The target is acetyl-CoA carboxylase from Lactobacillaceae, possibly a single domain of it: MNKDVKIIVSRIKLLFKRMNKTRYWLSVINDPIDQQFNFFFFSEHQGKRTRSVPLHSIKTYQLSYLEECISELKIESALSIEYLGFYQQRWPGSQYLIQKKRDKYE

The starting antibody Fv has a heavy chain (HC) and a light chain (LC), each numbered sequentially: VH: QVQLQESGPGLVKPSQTLSLTCSFSGFSIATVDNPVGWIRQPSGKGLEWLAYISKSGQQKYNPSLKSRLTISKDTSKNQVSLKITSVTAADTAVYFCARWDNGAIAYWGQGTLVTVSS VL: DIQMTQSTSSLSASVGDRVTITCRASQRVDATVAWYQQKPGKAVKLLIYYAHILQSGVPSRFSGSGSGTDYTLTISSLQQEDFATYFCQQIYGKPTTFGQGTKLEIK

Co-folded model of the target and the binder:
């Protein structure tokens, strides 16, 4: 398992607690300023404010590397993944759009 | 504690070169991945990004000013510098040193006023 | 360049009010928006990044929302120390650009 994915998966396991009325998901944010991909763990409990925890930043700023990491991560985690800052970009391998939907932060 | 301290000339005559220095404490620009750089604010106006420099020394400039800007760092002194050539009154502003984190500017200096006047 | 427009330059409010400050981008920025607080004589403070993520140490009465081109900063119960100028910033395109600011004044 890739070194970046190991860190992300281990930190998800520390944070994830199956709780009633609690929704969990991941966000991957394209950071062109720091030239990295930022991973966050999100939780929302029973209409309370969304909480986020930084998981890890992938410093290898290449979409092909990220695509490989995401493929491995999906084997290890069933959490939904939201992509931000990738509008109109495609995965280099699969050619699917990375960011399929509008923001849902509201 | 992360601290950023600007040092500048206060007053610069038109056509001269404006030189600014930022000293960092609480972290080392040689070791952190976070870019450092400069933002300015003319009196009563909005903020304008000028430049940043990465850990590896990659320089990025605001395209509207790129021909006049030079950013550099001195890792031994834990400092970043900005030069602006051929200044005019339009370059009169408060100049802020900045450190990026997560794509946003998490740390700002207090700013130093530079006035371009004859 | 992507323009960030804060349609309100000045806003008057009282302690305890719920205040909403808006920012519109000239094109989609995929929630890559930050919000800052500026007070005279003090360092600028990051409040919100990626449209809704609260910076460490920022009070929970601050929140951000929005998508596409329209973004908001909300202060749920205004405090005396919240009177300041607020700026949005887009970090999606190059160059990164800021709104012109909204000054929040005591009523």
């Amino acid at each position: 398992m890739n070194k970046d994915v190991k860190i992300i998966v281990s930190r998800i396991k520390l944070l994830f607690k199956r709780m009633n009325k609690t929704r969990y998901w991941l966000s991957v944010i394209n950071d062109p300023i720091d030239q990295q991909f930022n991973f966050f763990f999100f939780s929302e409990h029973q209409g309370k404010r969304t909480r986020s925890v930084p998981l890890h930043s992938i410093k290898t700023y290449q979409l092909s590397y990220l695509e490989e990491c995401i493929s491995e991560l999906k084997i290890e985690s069933a959490l939904s993944i939201e992509y931000l800052g990738f509008y109109q970009q495609r995965w280099p391998g699969s050619q699917y759009l990375i960011q399929k939907k509008r923001d849902k932060y509201e | 504690q992360v601290q950023l301290q600007e040092s500048g000339p206060g007053l610069v005559k038109p056509s001269q070169t404006l030189s600014l220095t930022c000293s960092f404490s609480g972290f080392s620009i040689a070791t952190v991945d976070n870019p450092v750089g400069w933002i300015r604010q003319p009196s009563g106006k909005g903020l304008e990004w000028l430049a940043y420099i990465s850990k590896s020394g990659q320089q990025k400039y605001n395209p509207s000013l790129k021909s006049r800007l030079t950013i550099s760092k001195d890792t031994s002194k834990n400092q970043v510098s900005l030069k602006i050539t051929s200044v005019t009154a339009a370059d009169t502003a408060v100049y802020f040193c900045a450190r990026w984190d997560n794509g946003a500017i998490a740390y700002w200096g207090q700013g130093t006023l530079v006035t371009v006047s004859s | 360049d992507i323009q960030m427009t804060q349609s309100t330059s000045s806003l008057s409010a009282s302690v305890g009010d719920r205040v909403t400050i808006t920012c519109r981008a000239s094109q989609r920025v995929d929630a890559t928006v930050a919000w800052y607080q500026q007070k005279p004589g003090k360092a600028v403070k990051l409040l919100i990044y990626y449209a809704h993520i609260l910076q460490s140490g920022v009070p929970s009465r601050f929140s951000g929302s929005g998508s596409g081109t329209d973004y908001t900063l909300t202060i749920s119960s205004l405090q005396q120390e919240d009177f300041a100028t607020y700026f949005c910033q887009q970090i999606y395109g190059k160059p990164t650009t800021f709104g012109q600011g909204t000054k929040l004044e005591i009523k």

Every structure and every effect on binding here is a computer prediction, not a measurement.

What happens when HC Q58Y is combined with LC R28V? HC Gln58, in CDR-H2, grazes target Gln35, while LC Arg28, in CDR-L1, lies against target Tyr87 and near the like charge of target Arg102. Predicted binding is much weaker, so the starting design remains the baseline. The candidate has no reliable modelled pose, and neither change can be singled out as the cause.

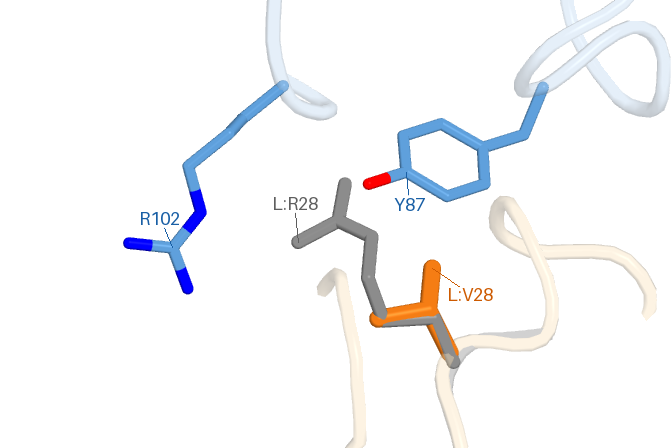
LC R28V is overlaid on the starting pose near target Tyr87 and Arg102, with the old side chain gray, the new one orange and target residues blue. These views use one predicted model apiece and draw its polar contacts as dashes; the discussion ignores those that don't recur across predictions.

How does HC D101S fare, given that this CDR-H3 aspartate sits near another negative charge, target Asp34? It comes out behind in the prediction. Removing a repulsion would ordinarily help, but with no dependable pose, the contacts cannot explain the result.

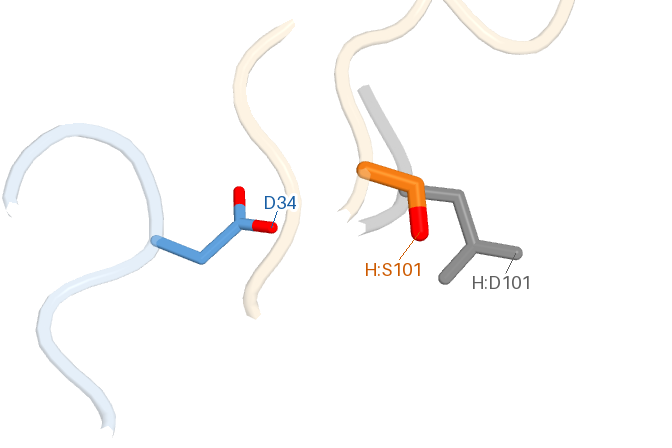
HC D101S is shown beside target Asp34.

What do HC S54Y in CDR-H2 and LC K94F in CDR-L3 do, when neither old residue keeps a steady hold on the target? Together they are predicted to strengthen binding greatly, and both enter the baseline. HC Tyr54 hydrogen-bonds to the backbone of target Ile33 and rests against Ile33 and Gln35, while LC Phe94 makes no consistent contact. HC Asn34, Gln58 and Asn102 gain hydrogen bonds to target Asp34, Gln35 and Asn38, respectively, although some LC contacts lapse. The tyrosine looks the likelier contributor, but this candidate does not separate the two.

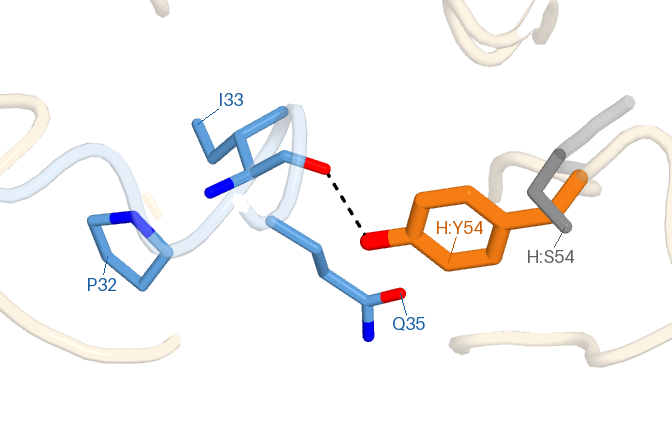
HC S54Y is shown with target Pro32, Ile33 and Gln35.

What follows from pairing HC D33L with LC Y92D? HC Asp33, in CDR-H1, forms a salt bridge with target Lys59, and LC Tyr92, in CDR-L3, lies against target Gly85 and Tyr87. The pair is predicted to destabilize the complex severely. The leucine only brushes Lys59, and the new aspartate scarcely reaches Gly85. Losing the charge pair, the aromatic packing or both could be responsible.

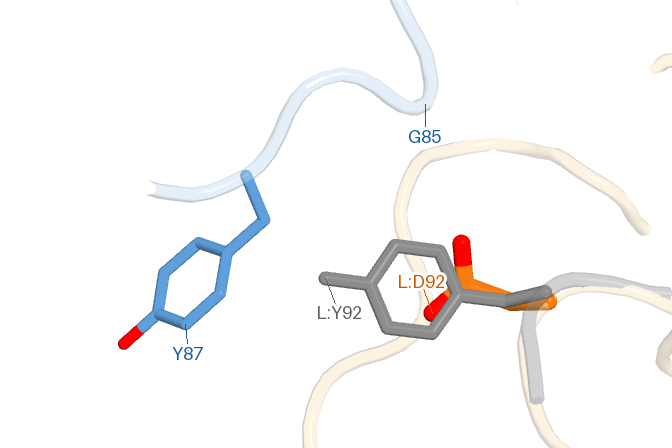
LC Y92D is shown with target Gly85 and Tyr87.

How does the complex respond to HC Y54S plus HC N102V? HC Tyr54 engages target Ile33 and Gln35, while HC Asn102, in CDR-H3, hydrogen-bonds to target Asn38 and, through its backbone, to target Asp34. This candidate falls far behind in the prediction. The valine keeps the backbone bond and rests on Asn38, but the serine has no lasting contact, and HC Asn34 and Gln58 lose their hydrogen bonds. Removal of the tyrosine is a plausible cause, though the valine may share in it.

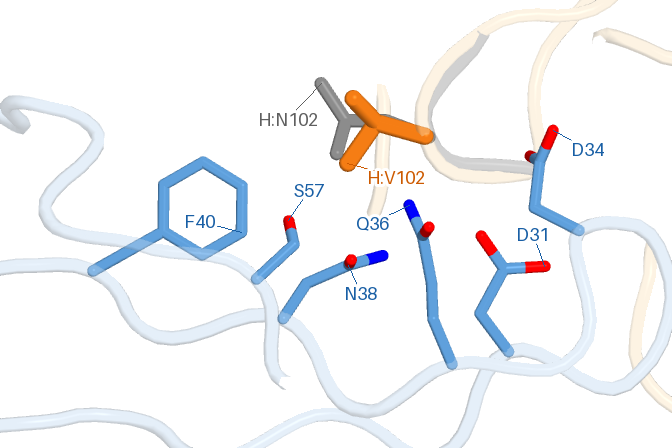
HC N102V is shown among target residues including Asp34, Asn38 and Phe40.

What is the effect of LC H52R, which replaces a CDR-L2 histidine lying against target Phe42? Predicted binding is stronger, and the change joins the baseline. The arginine trades that contact for a salt bridge with target Glu82. Its length and positive charge probably let it use an acidic partner that histidine does not engage.

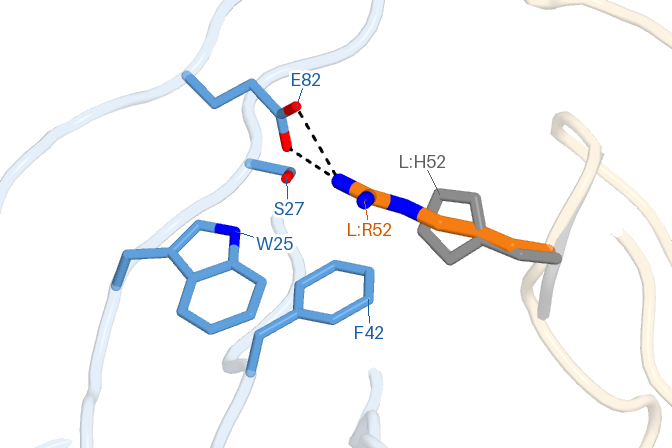
LC H52R is shown with target Trp25, Ser27, Phe42 and Glu82.

Where do HC D33E and HC V36H, both in CDR-H1, leave the design? HC Asp33 pairs with target Lys59, and HC Val36 has no regular target partner. Predicted binding is essentially unchanged, so the baseline stands. Neither new side chain holds the target steadily, and HC Asn34 loses its hydrogen bond, while LC Tyr92 gains contact with target Gly85. The Lys59 salt bridge seems dispensable here, unless something else offsets its loss.

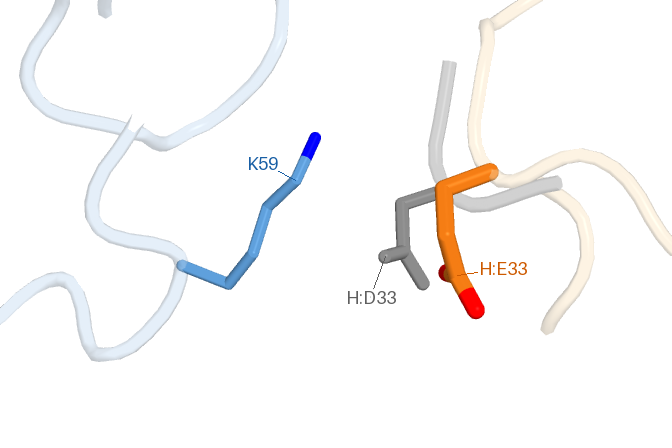
HC D33E is shown beside target Lys59.

What if HC Q58W puts a large ring where glutamine hydrogen-bonds to target Gln35? The change is predicted to weaken binding. Tryptophan leans on Gln35 without the hydrogen bond. Across the interface, LC Arg28 leaves target Tyr87, and LC Asp30 exchanges its bonds to target Gly85 and Gln99 for a salt bridge with Arg102. A polar partner may suit the amide of Gln35 better than a bulky ring, which would also fit the earlier candidate containing HC Q58Y.

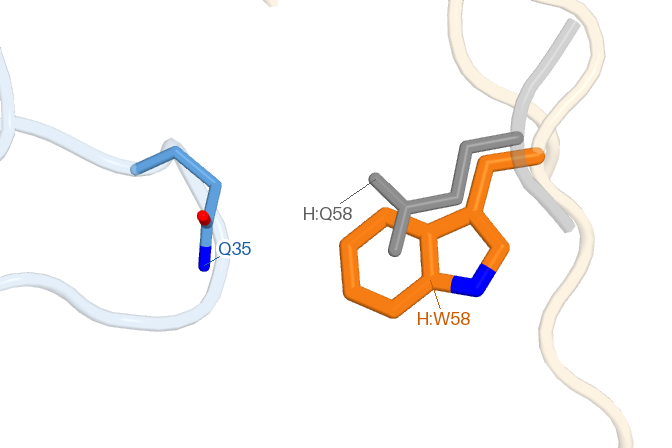
HC Q58W is shown beside target Gln35.

How does HC N102I compare with the asparagine, which bonds to target Asp34 and Asn38? The two come out about level in the prediction, and the baseline keeps asparagine. Isoleucine preserves the backbone bond to Asp34 and settles against target Asn38 and Phe40, so packing apparently compensates for the lost side-chain bond. This also suggests that the similar valine was the lesser problem when paired with HC Y54S.

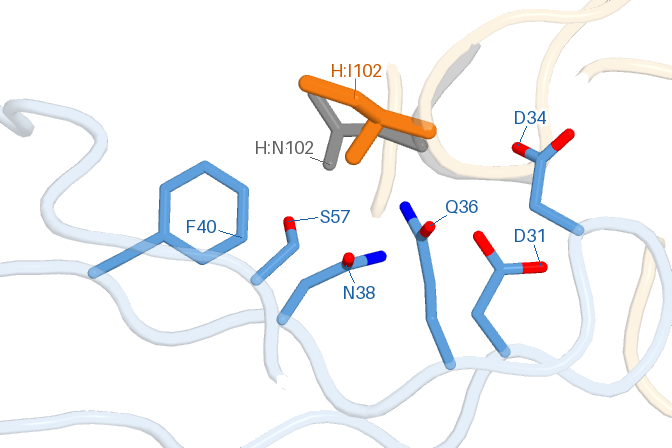
HC N102I is shown among target residues including Asp34, Asn38 and Phe40.

What comes of HC P35F, at a CDR-H1 proline nestled against target Ile33 and Asp34? Predicted binding is far weaker. Phenylalanine touches the same residues, but HC Asn34 loses its bond to Asp34, HC Tyr54 its packing against Ile33, and LC Ile53 its contact with target Ser52. The compact, rigid proline probably supports a loop shape that the larger ring disturbs.

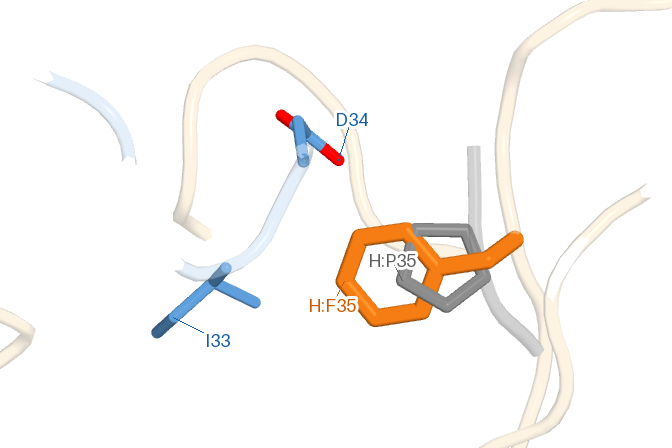
HC P35F is shown with target Ile33 and Asp34.

How do HC Y54L and LC I91T perform together? The tyrosine bonds to the backbone of target Ile33 and contacts Ile33 and Gln35, and LC Ile91, in CDR-L3, also touches Ile33. They are predicted to destabilize the complex greatly. Both replacements still reach Ile33, but the backbone bond and the packing on Gln35 disappear, as do the polar contacts of HC Asp33 and Asn34. Leucine's lack of a hydroxyl may matter, though the threonine's share is unknown.

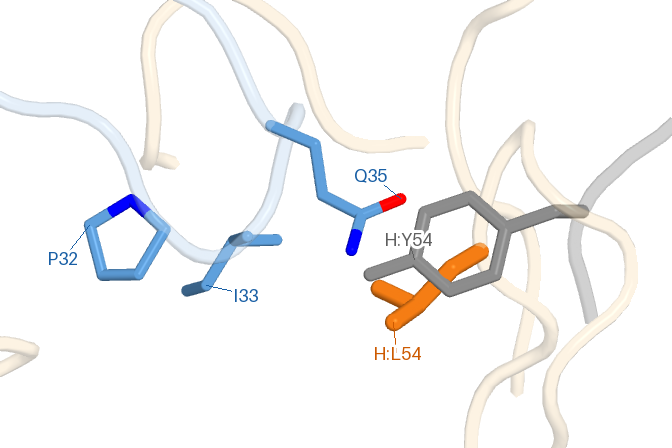
HC Y54L is shown with target Pro32, Ile33 and Gln35.

What does LC Y50N do in CDR-L2, where tyrosine covers target Ile29 and Phe40 and hydrogen-bonds to target Asn38? The candidate comes out behind in the prediction. Asparagine retains only the Ile29 contact. It is presumably too short to span this patch of target strands, where tyrosine offers both a nonpolar face and a polar tip.

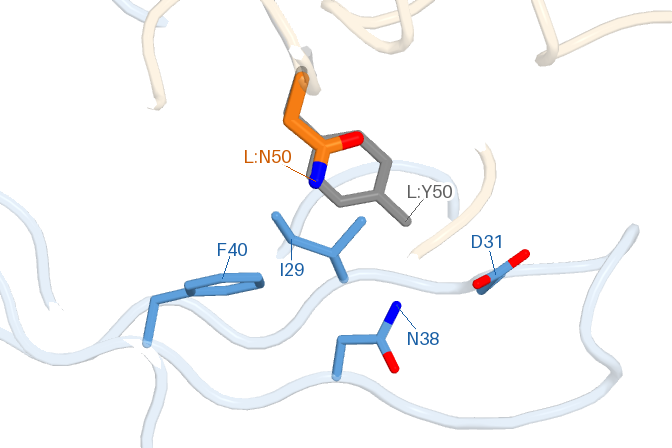
LC Y50N is shown with target Ile29, Asp31, Asn38 and Phe40.

What happens when HC Y54M alone replaces the tyrosine that meets target Ile33 and Gln35? It is predicted to weaken binding sharply. Methionine still touches Gln35 but neither packs against Ile33 nor bonds to its backbone, and HC Asn34 again loses its bond to target Asp34. This single change shows that the tyrosine matters in its own right, probably because its rigid ring places a hydroxyl where serine, leucine and methionine cannot.

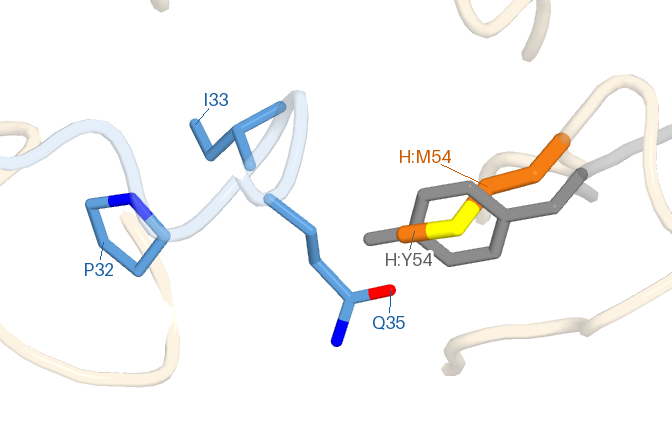
HC Y54M is shown with target Pro32, Ile33 and Gln35.

How does HC W100T fare, shrinking a CDR-H3 tryptophan that rests on target Ile33? It is predicted to stabilize the complex and becomes part of the baseline. Threonine hydrogen-bonds to target Asp34, while LC Asp30 and Ala31 gain contact with target Leu84, and LC Tyr92 with target Gly85. HC Tyr54 and LC Ile91 stop packing against Ile33, and the LC Arg52 salt bridge is lost. The new bond, perhaps with a shift in seating allowed by the smaller residue, appears to outweigh those losses.

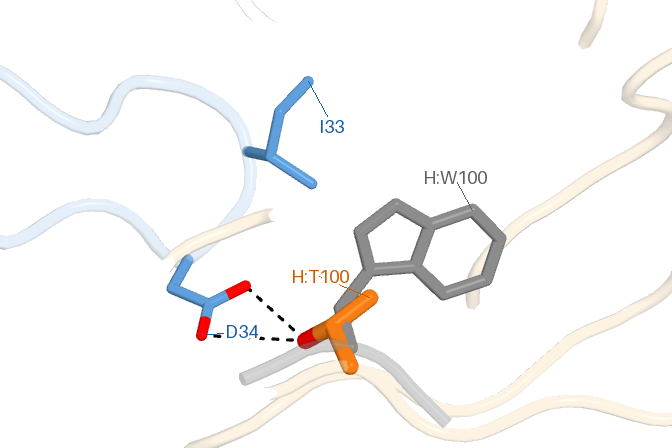
HC W100T is shown with target Ile33 and Asp34.

What results from LC D30T with LC T96F? LC Asp30, in CDR-L1, touches target Leu84 and Gly85 and bonds to the backbone of Gly85 and Phe86, while LC Thr96, in CDR-L3, just skims target Ile33. Predicted binding is weaker, and neither change is kept. LC Thr30 retains the Gly85 bond but leaves Leu84 and Phe86 for target Tyr87 and Gln99. LC Phe96 meets Ile33 as LC Phe94 loses it. Although several HC residues also gain contact with Ile33, the lost backbone bond may count for more; the two changes cannot be told apart.

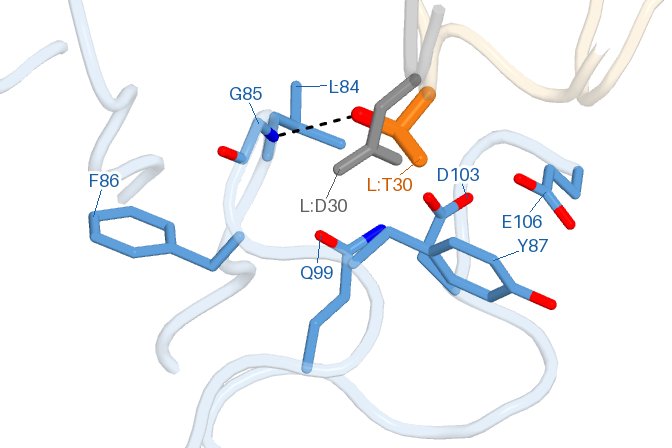
LC D30T is shown among target residues including Leu84, Gly85, Phe86, Tyr87 and Gln99.

The best design of the series carries HC S54Y, HC W100T, LC H52R and LC K94F, and its predicted binding is much stronger than that of the start: VH: QVQLQESGPGLVKPSQTLSLTCSFSGFSIATVDNPVGWIRQPSGKGLEWLAYIYKSGQQKYNPSLKSRLTISKDTSKNQVSLKITSVTAADTAVYFCARTDNGAIAYWGQGTLVTVSS VL: DIQMTQSTSSLSASVGDRVTITCRASQRVDATVAWYQQKPGKAVKLLIYYARILQSGVPSRFSGSGSGTDYTLTISSLQQEDFATYFCQQIYGFPTTFGQGTKLEIK

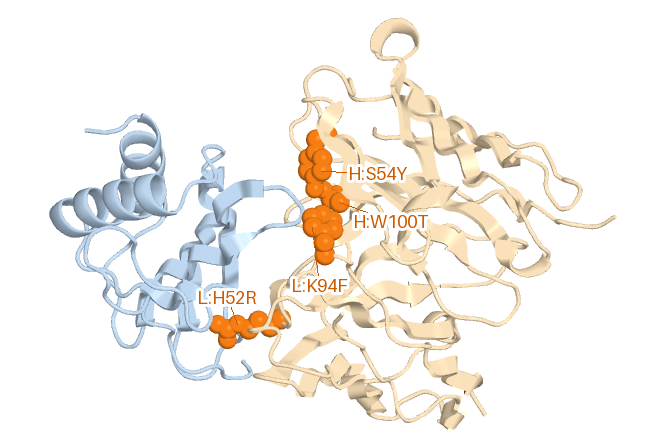
The final complex is shown with the target pale blue, the binder pale orange and the side chains that differ from the start as orange spheres.

The predictions favor a binder that surrounds target Ile33, Asp34 and Gln35 with well-placed hydrogen bonds. That means tyrosine at HC 54 to reach the target backbone, a small polar threonine at HC 100, glutamine at HC 58 and a compact proline at HC 35. On the neighboring target strands, they favor tyrosine at LC 50 across Ile29, Asn38 and Phe40. Arginine is preferred to histidine at LC 52, although its salt bridge does not persist in the final model.

LC Asp30 and Tyr92 near target Gly85, LC Arg28 on Tyr87 and LC Phe94 on Ile33 seem worth keeping, but that evidence comes only from paired changes. HC 102 accepts isoleucine with its backbone bond intact. The predictions argue against bulky rings at HC 35 or 58, against replacing the tyrosines at HC 54 or LC 50, and against swapping HC Asp101 for serine merely because it lies near a like charge.